Substitutions in an antibody Fv against an LprI family protein

The target was a lysozyme inhibitor LprI family protein from Desulfovibrionaceae.

Target sequence: MAEIDRQMDAIIDKIKVEYADDQLFLKKLDEAQSAWEAYREAFLLSVYPEEDARAMYGSVFDACWCFRYTAKTEERIKELQMWLDKVEEGDVCSGSVRFK

Starting Fv, with VH and VL each numbered sequentially: VH: EVQLLESGGGLVQPGGSLRLSCAASGLTFSTYGTTWVRQAPGKGLEWVSGILSAAGSTYYADSVKGRFTISRDNSKNTLYLQMNSLRAEDTAVYYCAKAESPMYGLAYWGQGTLVTVSS VL: DIQMTQSPSSLSASVGDRVTITCRSSQGIYFFLAWYQQKPEKAPQSLIYAASNLQSGVPSRFSGSGSGTDFTLTISNLQPEDFATYYCQQRQFGTYTFGGGTKVEIK

Here is the predicted structure of the unmutated complex.
């Protein structure tokens, strides 16, 4: 879990450096990221809803939680990569994403 | 080896201001779970403030909201606590601490820096 | 804020004893609880995270259990180096609330 979080943080840091002159976007990115982190935990709790998940799901629970946490965070990294990959010039749906 | 080093503590009058710093080596503060925890003399641990999101969302204990501001400078790998409107009850050793991810505890702690608020 | 209540506030024990410290949260926190050990004039050290997982390098005589609102730290076969103050700590929805601490003293 710590490794995938470090990978996500590195992508976010690269975006913050490249987009440093767009402070409105960076503020909205931070808000979206905070909401997404809350969503990640709520999603995991929806998969494992019991207050005592170890009693319900057994000794494998910690590994399963880690697997799903990592998978969810990999999905987010792909979403964030958009701002570093950028879009083709002429893309009318670019929004805050910069052109190649 | 991970090291956290607090600085900026000292004696200050009530109503005054002080800025604490925590320099890190062997880890980066740009990641989740950078916090300030304080301990008044002879008392227990009290969480003060943290940056508890990879995006840098800031959180505060009710006892310090509106008076304290946590920040970090990723280029200097340094965590800050700006303390304004200081009160006698803010007298404590202030620790810098770090968690590796939301699931882990505060695995890394500094040695602490003493803040004394007294006339 | 979530309030964390530790009991007892202190206890006396002998080397070799089994001691149990409890921590109760004001709301359900699933398994998001950690335990810390602090010796006089030292920074705290992490013992247990996620209610029951031993931090690296922590002796197996320490164990944690519980979920929801009720948690325990158990020290089996108490050793001289275990006389310290112990804190629980929750992390839920942007807070890191500590319990009041339990001082374990030599009888």
């Amino acid at each position: 879990m710590a490794e995938i979080d470090r990978q996500m943080d590195a992508i976010i840091d690269k975006i913050k450096v490249e987009y440093a002159d767009d402070q409105l976007f960076l503020k909205k990115l931070d808000e979206a990221q905070s909401a997404w982190e809350a969503y990640r935990e709520a999603f995991l709790l929806s998969v494992y809803p019991e207050e005592d998940a170890r009693a319900m799901y057994g000794s494998v629970f910690d590994a399963c939680w880690c697997f799903r946490y990592t998978a969810k965070t990999e999905e987010r990294i792909k979403e964030l990569q958009m701002w570093l990959d950028k879009v083709e010039e002429g893309d009318v749906c670019s929004g805050s994403v910069r052109f190649k | 080896e991970v090291q956290l080093l607090e600085s900026g503590g000292g004696l200050v009058q009530p109503g005054g201001s002080l800025r604490l710093s925590c320099a890190a080596s062997g880890l980066t503060f740009s990641t989740y779970g950078t916090t300030w925890v304080r301990q008044a003399p002879g008392k227990g641990l009290e969480w003060v403030s943290g940056i508890l999101s990879a995006a840098g969302s800031t959180y505060y204990a009710d006892s310090v909201k509106g008076r304290f501001t946590i920040s970090r400078d990723n280029s200097k790998n340094t965590l800050y606590l700006q303390m304004n409107s200081l009160r006698a009850e803010d007298t404590a050793v202030y620790y810098c601490a770090k968690a590796e991810s939301p699931m882990y505890g505060l695995a890394y702690w500094g040695q602490g820096t003493l803040v004394t608020v007294s006339s | 804020d979530i309030q964390m209540t530790q009991s007892p506030s202190s206890l006396s024990a002998s080397v070799g004893d089994r001691v149990t410290i409890t921590c109760r949260s004001s709301q359900g926190i699933y398994f998001f609880l950690a335990w810390y050990q602090q010796k006089p004039e030292k920074a705290p050290q992490s013992l247990i995270y996620a209610a029951s997982n031993l931090q690296s390098g922590v002796p197996s005589r320490f164990s944690g259990s519980g979920s929801g609102t009720d948690f325990t730290l158990t020290i089996s076969n108490l050793q001289p180096e275990d006389f310290a103050t112990y804190y629980c700590q929750q992390r839920q929805f942007g807070t890191y609330t500590f319990g009041g601490g339990t001082k374990v003293e030599i009888k």

All complexes described here were modelled, and all binding outcomes were predicted rather than measured.

The first variant had asparagine in place of VH Ser53 in CDR-H2 and phenylalanine in place of VH Met103 in CDR-H3. The serine had hydrogen-bonded to target Glu37, and the methionine had rested against target Met1 and Trp65. Predicted binding was far weaker, so the starting Fv remained the working design. No reliable complex emerged to show which substitution was responsible.

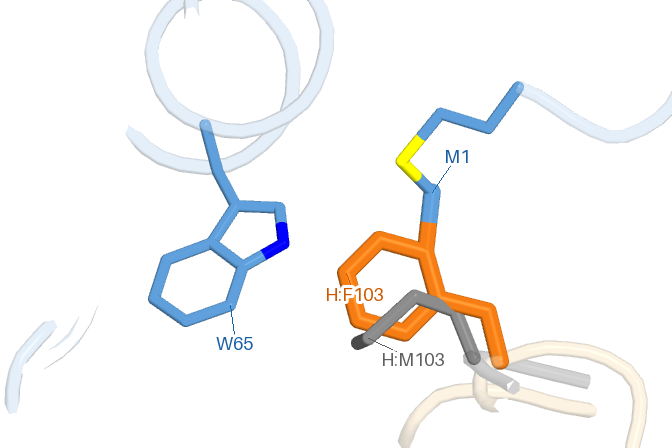
Phenylalanine in place of VH Met103, with the old side chain gray, the new one orange, and target Met1 and Trp65 blue. Dashes in these pictures mark polar contacts in a single prediction; the text follows the consensus of the predictions, so the two can differ.

Asparagine in place of VH Ser53, the partner of target Glu37, was then tried alone. This variant ranked lower. The asparagine lay against target Ser34 and hydrogen-bonded to it, and VH Ser101 gained a bond to target Asp5. However, Glu37 lost its bonds to both position 53 and the backbone of VH Ala54, which in this setting probably outweighed the gains.

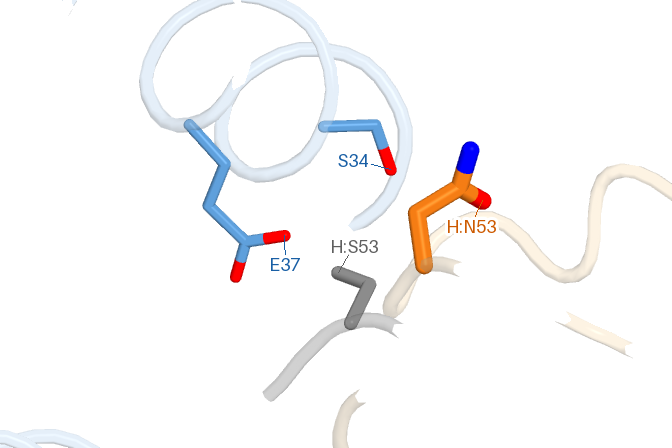
Asparagine in place of VH Ser53, with target Ser34 and Glu37.

Next came aspartate in place of VH Tyr104 in CDR-H3, together with valine in place of VL Ile29 in CDR-L1. The tyrosine had leaned on target Ala2, while the isoleucine had only grazed target Glu51. The pair underperformed in silico. Its placement on the target was uncertain, but a charged carboxylate may have been a poor substitute for a ring beside a nonpolar alanine.

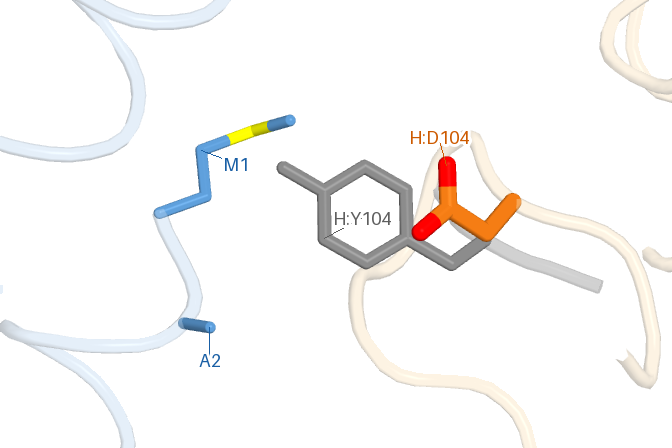
Aspartate in place of VH Tyr104, with target Met1 and Ala2.

Phenylalanine in place of VH Ala54 in CDR-H2 was combined with phenylalanine in place of VH Met103. The alanine had offered a backbone hydrogen bond to target Glu37, and the methionine had contacted target Met1 and Trp65. Computed binding went up, and both substitutions entered the working design.

VH Phe54 kept the backbone bond and added packing against target Asp5, Met8, Asp9 and Glu37, while VH Phe103 retained the methionine's partners. VH Ser101 settled against target Asp5, and the hydrogen bond from framework residue VL Ser67 moved from target Asp52 to the backbone of Glu51. A broad ring at position 54, covering helical surface beyond alanine's reach, was a plausible explanation, although neither substitution was tested alone.

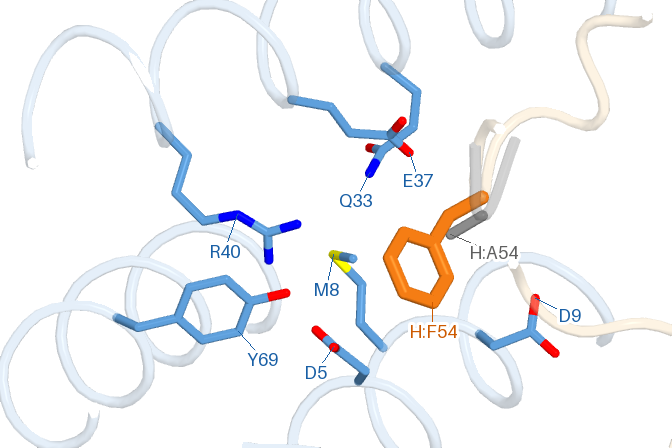
Phenylalanine in place of VH Ala54, among target Asp5, Met8, Asp9, Gln33, Glu37, Arg40 and Tyr69.

The following variant carried alanine in place of VH Phe54 and methionine in place of VL Gln92 in CDR-L3. The ring had covered target Asp5, Met8, Asp9 and Glu37, whereas the glutamine had lacked a lasting partner. By the model, this Fv was less likely to bind.

The alanine kept only the backbone bond, and the methionine brushed target Leu45. VH Pro102 and Phe103 gained packing against target Tyr69 and Asp62, respectively, but contacts disappeared between VH Ser101 and target Asp5, VL Phe32 and target Glu41, and VL Ser67 and target Glu51. The result was consistent with a useful ring at position 54, though the methionine could also have contributed.

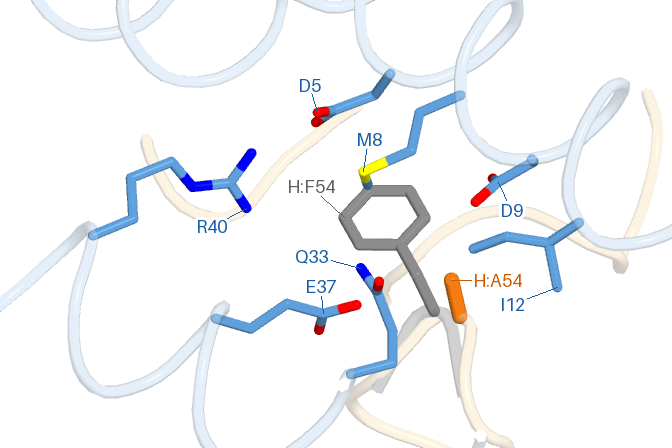
Alanine in place of VH Phe54, among target Asp5, Met8, Asp9, Ile12, Gln33, Glu37 and Arg40.

Leucine in place of VH Pro102 changed a CDR-H3 residue that had made only glancing contact with target Asp5, Arg40 and Tyr69. The variant ranked far lower and could not be placed with confidence. Because proline restricts the backbone, it may have mattered more for shaping the loop than for touching the target.

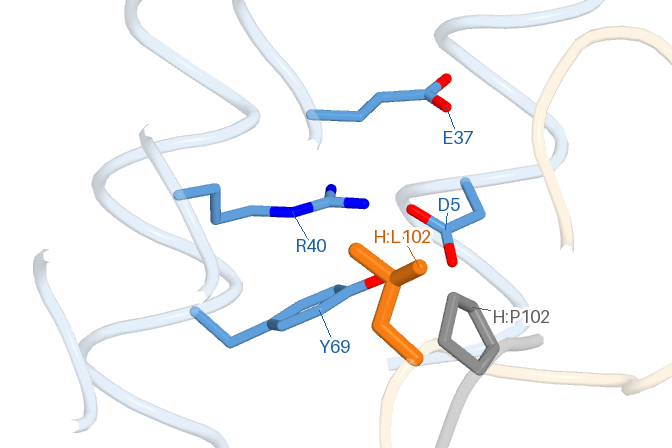
Leucine in place of VH Pro102, with target Asp5, Glu37, Arg40 and Tyr69.

In CDR-L1, aspartate was put in place of VL Tyr30, which had lain across target Leu45, Glu50 and Glu51. Computed binding went down sharply. The new contacts were unresolved, but the substitution likely removed cover from the leucine while bringing a negative charge close to the glutamates.

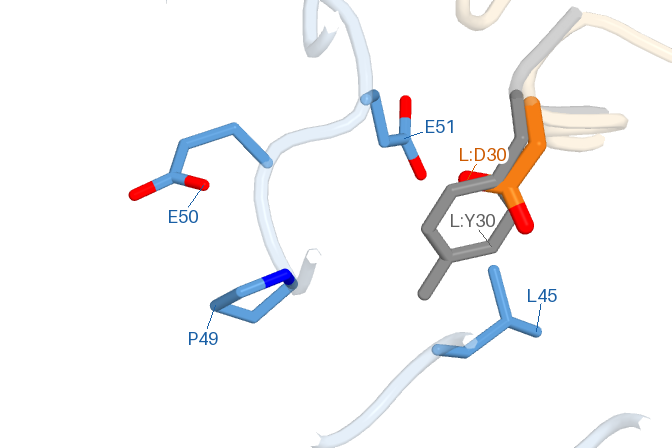
Aspartate in place of VL Tyr30, laid onto the working design's pose, with target Leu45, Pro49, Glu50 and Glu51.

Valine in place of VH Phe103 was paired with tyrosine in place of VL Gly28 in CDR-L1. The phenylalanine had sat against target Met1 and Trp65, and the glycine had just reached target Glu51. The variant underperformed badly in silico and gave no dependable complex. Valine may have been too short for the hydrophobic patch that methionine and phenylalanine both reached, or tyrosine may have crowded CDR-L1.

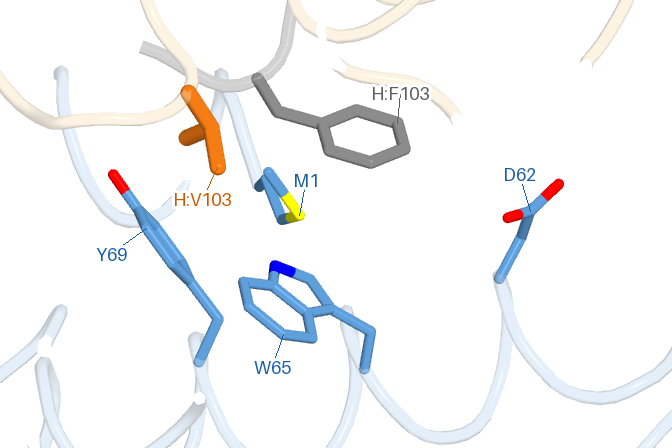
Valine in place of VH Phe103, with target Met1, Asp62, Trp65 and Tyr69.

Another variant had threonine in place of VH Ser30 in CDR-H1 and phenylalanine in place of VH Tyr104. In the working design, the serine had skimmed target Asp9 and Asp13, and the tyrosine had met target Ala2. Predicted binding was much weaker. The changes amounted to adding a methyl group and removing a hydroxyl, and without a trustworthy pose the contacts did not explain so large a drop.

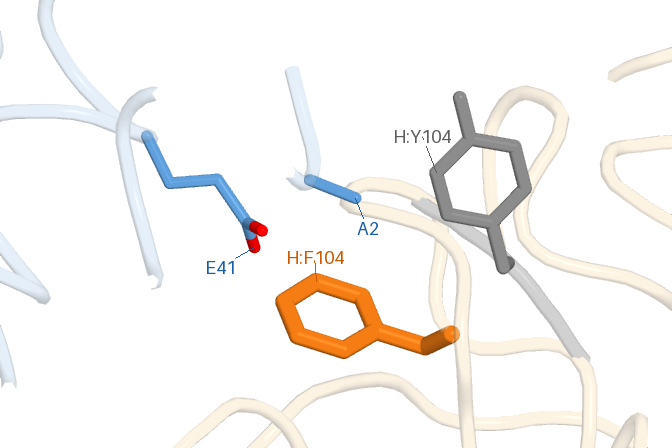
Phenylalanine in place of VH Tyr104, overlaid on the working design's pose, with target Ala2 and Glu41.

Proline in place of VL Ser52 altered a CDR-L2 residue that had hydrogen-bonded to target Arg54. The model rated this variant far less likely to bind and left its orientation unsettled. Proline has neither a hydroxyl nor a backbone NH, so it probably gave up that bond. It may also have disturbed the nearby bond between the VL Ala50 backbone and the same arginine.

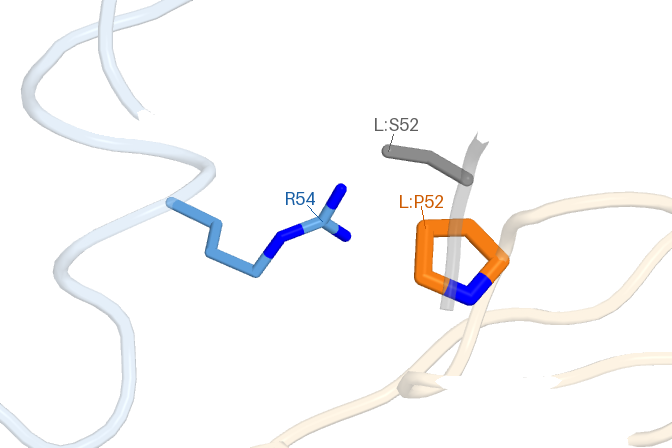
Proline in place of VL Ser52, with target Arg54.

Alanine in place of VH Tyr104 was tried with proline in place of VL Arg91 in CDR-L3. The tyrosine had covered target Ala2, and the arginine had formed a salt bridge with target Glu41. This pair ranked much lower. No clear binding geometry emerged, and the missing ring, the missing positive charge or a distorted CDR-L3 could each have accounted for the loss.

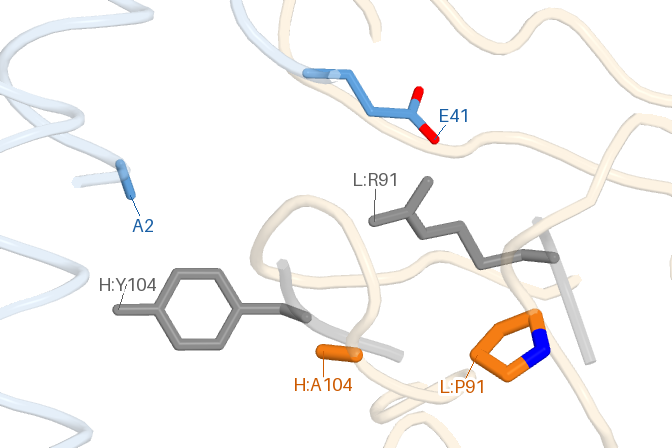
Alanine in place of VH Tyr104 and proline in place of VL Arg91, with target Ala2 and Glu41.

Lysine was then put in place of VL Gln92, which had made no persistent contact with the target. The variant outperformed the working design in silico, and the lysine was carried forward with VH Phe54 and Phe103. It found no stable partner either, so direct contacts did not explain the gain. Longer-range attraction to the acidic surface around target Glu41 was one possibility.

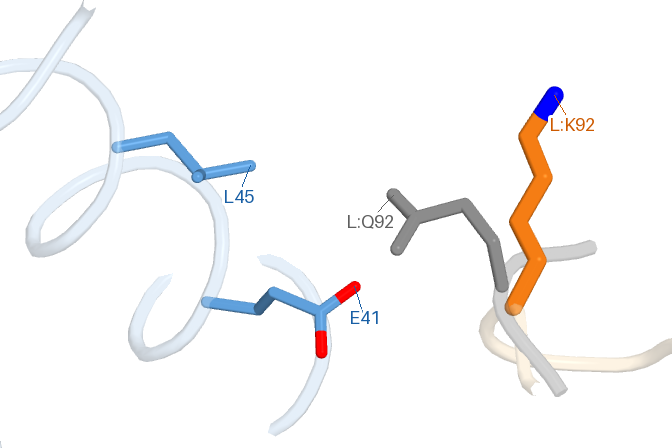
Lysine in place of VL Gln92, with target Glu41 and Leu45.

Proline in place of VH Ser53 again changed the side chain that had hydrogen-bonded to target Glu37. Computed binding fell steeply, and the modelled complex was too uncertain to read. Besides lacking a hydrogen-bond donor, proline may have bent CDR-H2 and displaced the neighbouring VH Phe54.

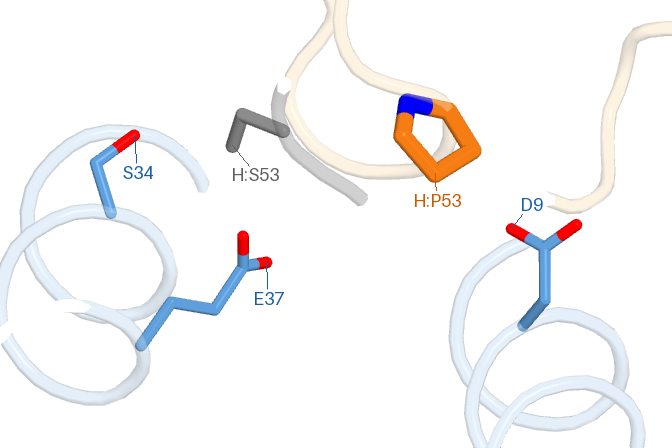
Proline in place of VH Ser53, laid onto the working design's pose, with target Asp9, Ser34 and Glu37.

Glutamine was tested in place of VH Pro102, which had sat at the edge of contact with target Asp5, Arg40 and Tyr69. Predicted binding was weaker. The glutamine only grazed target Glu41, although VL Ser67 regained its hydrogen bond to target Asp52. As with leucine, a longer and more flexible residue seemed to offer little in exchange for proline's hold on the loop.

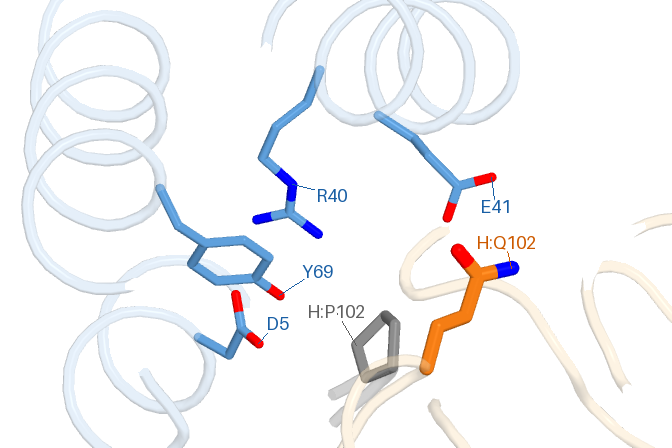
Glutamine in place of VH Pro102, with target Asp5, Arg40, Glu41 and Tyr69.

Asparagine in place of VH Tyr104, the ring against target Ala2, was made as a single substitution. The variant was far less likely to bind, by the model, and had no well-defined pose. This isolated position 104, which had previously changed only alongside other residues. A small polar amide probably could not fill the tyrosine's space, whether against the target or within the Fv.

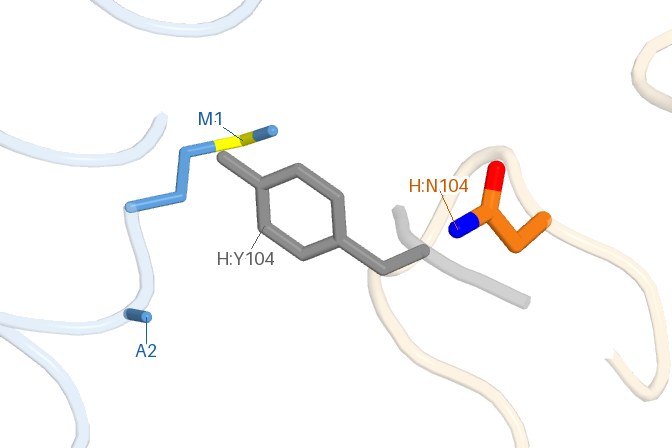
Asparagine in place of VH Tyr104, with target Met1 and Ala2.

Phenylalanine in place of VH Pro102 was combined with tryptophan in place of VH Tyr104. The proline had lightly touched target Asp5, Arg40 and Tyr69, and the tyrosine had rested on target Ala2. In silico, the variant underperformed by a wide margin. Its contacts could not be assigned, but the larger rings may have crowded CDR-H3, or losing proline may again have changed the loop's shape.

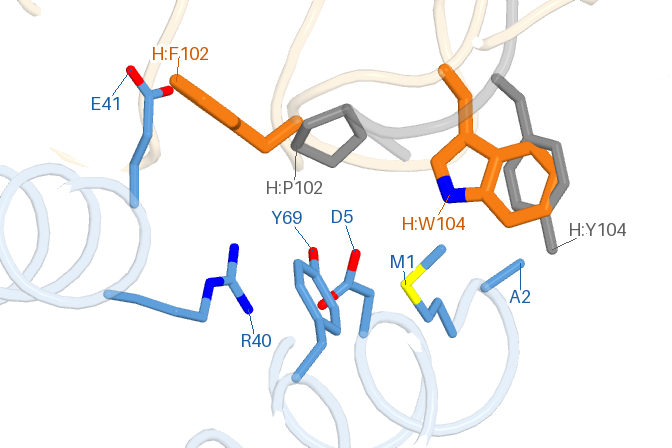
Phenylalanine in place of VH Pro102 and tryptophan in place of VH Tyr104, with target Met1, Ala2, Asp5, Arg40, Glu41 and Tyr69.

Asparagine in place of VH Ser53 came up again, now alongside VH Phe54, VH Phe103 and VL Lys92. The serine had still been hydrogen-bonded to target Glu37. The variant ranked higher and became the working design.

The asparagine hydrogen-bonded to target Ser34, which lost its bond to VH Ser57, and also lay against target Glu37. The backbone bond from VH position 54 to Glu37 survived, whereas it had broken when the same substitution was made in the starting Fv. The neighbouring phenylalanine may have steadied the loop enough to accommodate asparagine, although it was not the only difference between the two backgrounds.

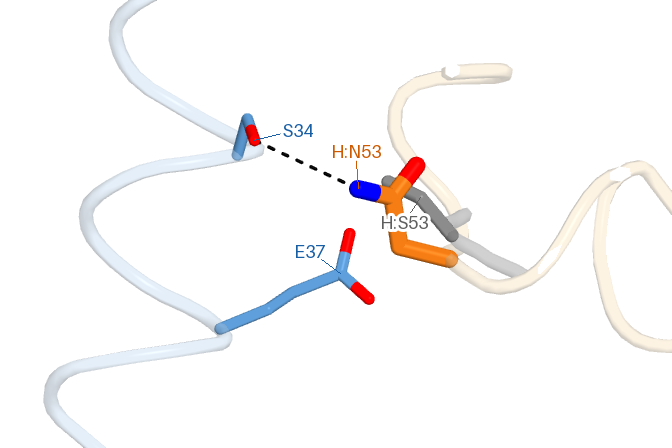
Asparagine in place of VH Ser53, shown beside target Ser34 and Glu37.

The best design overall had asparagine in place of VH Ser53, phenylalanine in place of both VH Ala54 and VH Met103, and lysine in place of VL Gln92. It ranked far higher than the starting Fv, and its interface was predicted with moderate confidence.

Final Fv: VH: EVQLLESGGGLVQPGGSLRLSCAASGLTFSTYGTTWVRQAPGKGLEWVSGILNFAGSTYYADSVKGRFTISRDNSKNTLYLQMNSLRAEDTAVYYCAKAESPFYGLAYWGQGTLVTVSS VL: DIQMTQSPSSLSASVGDRVTITCRSSQGIYFFLAWYQQKPEKAPQSLIYAASNLQSGVPSRFSGSGSGTDFTLTISNLQPEDFATYYCQQRKFGTYTFGGGTKVEIK

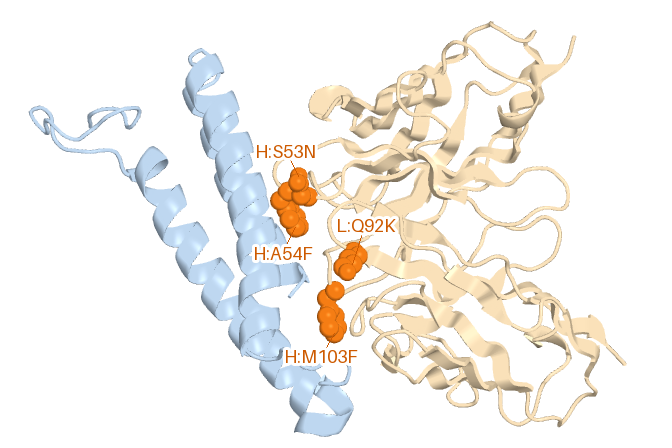
The whole final complex, with the target pale blue, the Fv pale orange, and side chains that differ from the start as orange spheres.

Against this target, the predictions favored aromatic side chains spread over its helices and an adjoining loop, with polar partners for its charged residues. In VH, that meant Phe54 over target Asp5, Met8, Asp9 and Glu37, Phe103 against target Met1 and Trp65, and Tyr104 on target Ala2. Proline was preferred at VH position 102 despite its sparse contacts. VH position 53 suited a small hydrogen-bonding side chain, with serine favored in the starting Fv and asparagine in the later background, so a rejected substitution could merit another try once its neighbours had changed.

In VL, the predictions favored the Tyr30 ring across target Leu45, Glu50 and Glu51, the Ser52 hydroxyl beside target Arg54, and lysine at position 92. The modelled interface also retained VL Phe31 and Phe32 around target Trp65, and salt bridges from VL Arg91 to target Glu41 and from VH Glu100 to target Arg6, although no variant isolated their contributions.

The predictions argued against proline at VH position 53 or VL position 52, an acidic residue at VL position 30, and replacing VH Pro102. Every variant lacking VH Tyr104 also ranked lower, including paired substitutions that kept a ring there, so aromatic bulk alone was no guide to stronger predicted binding.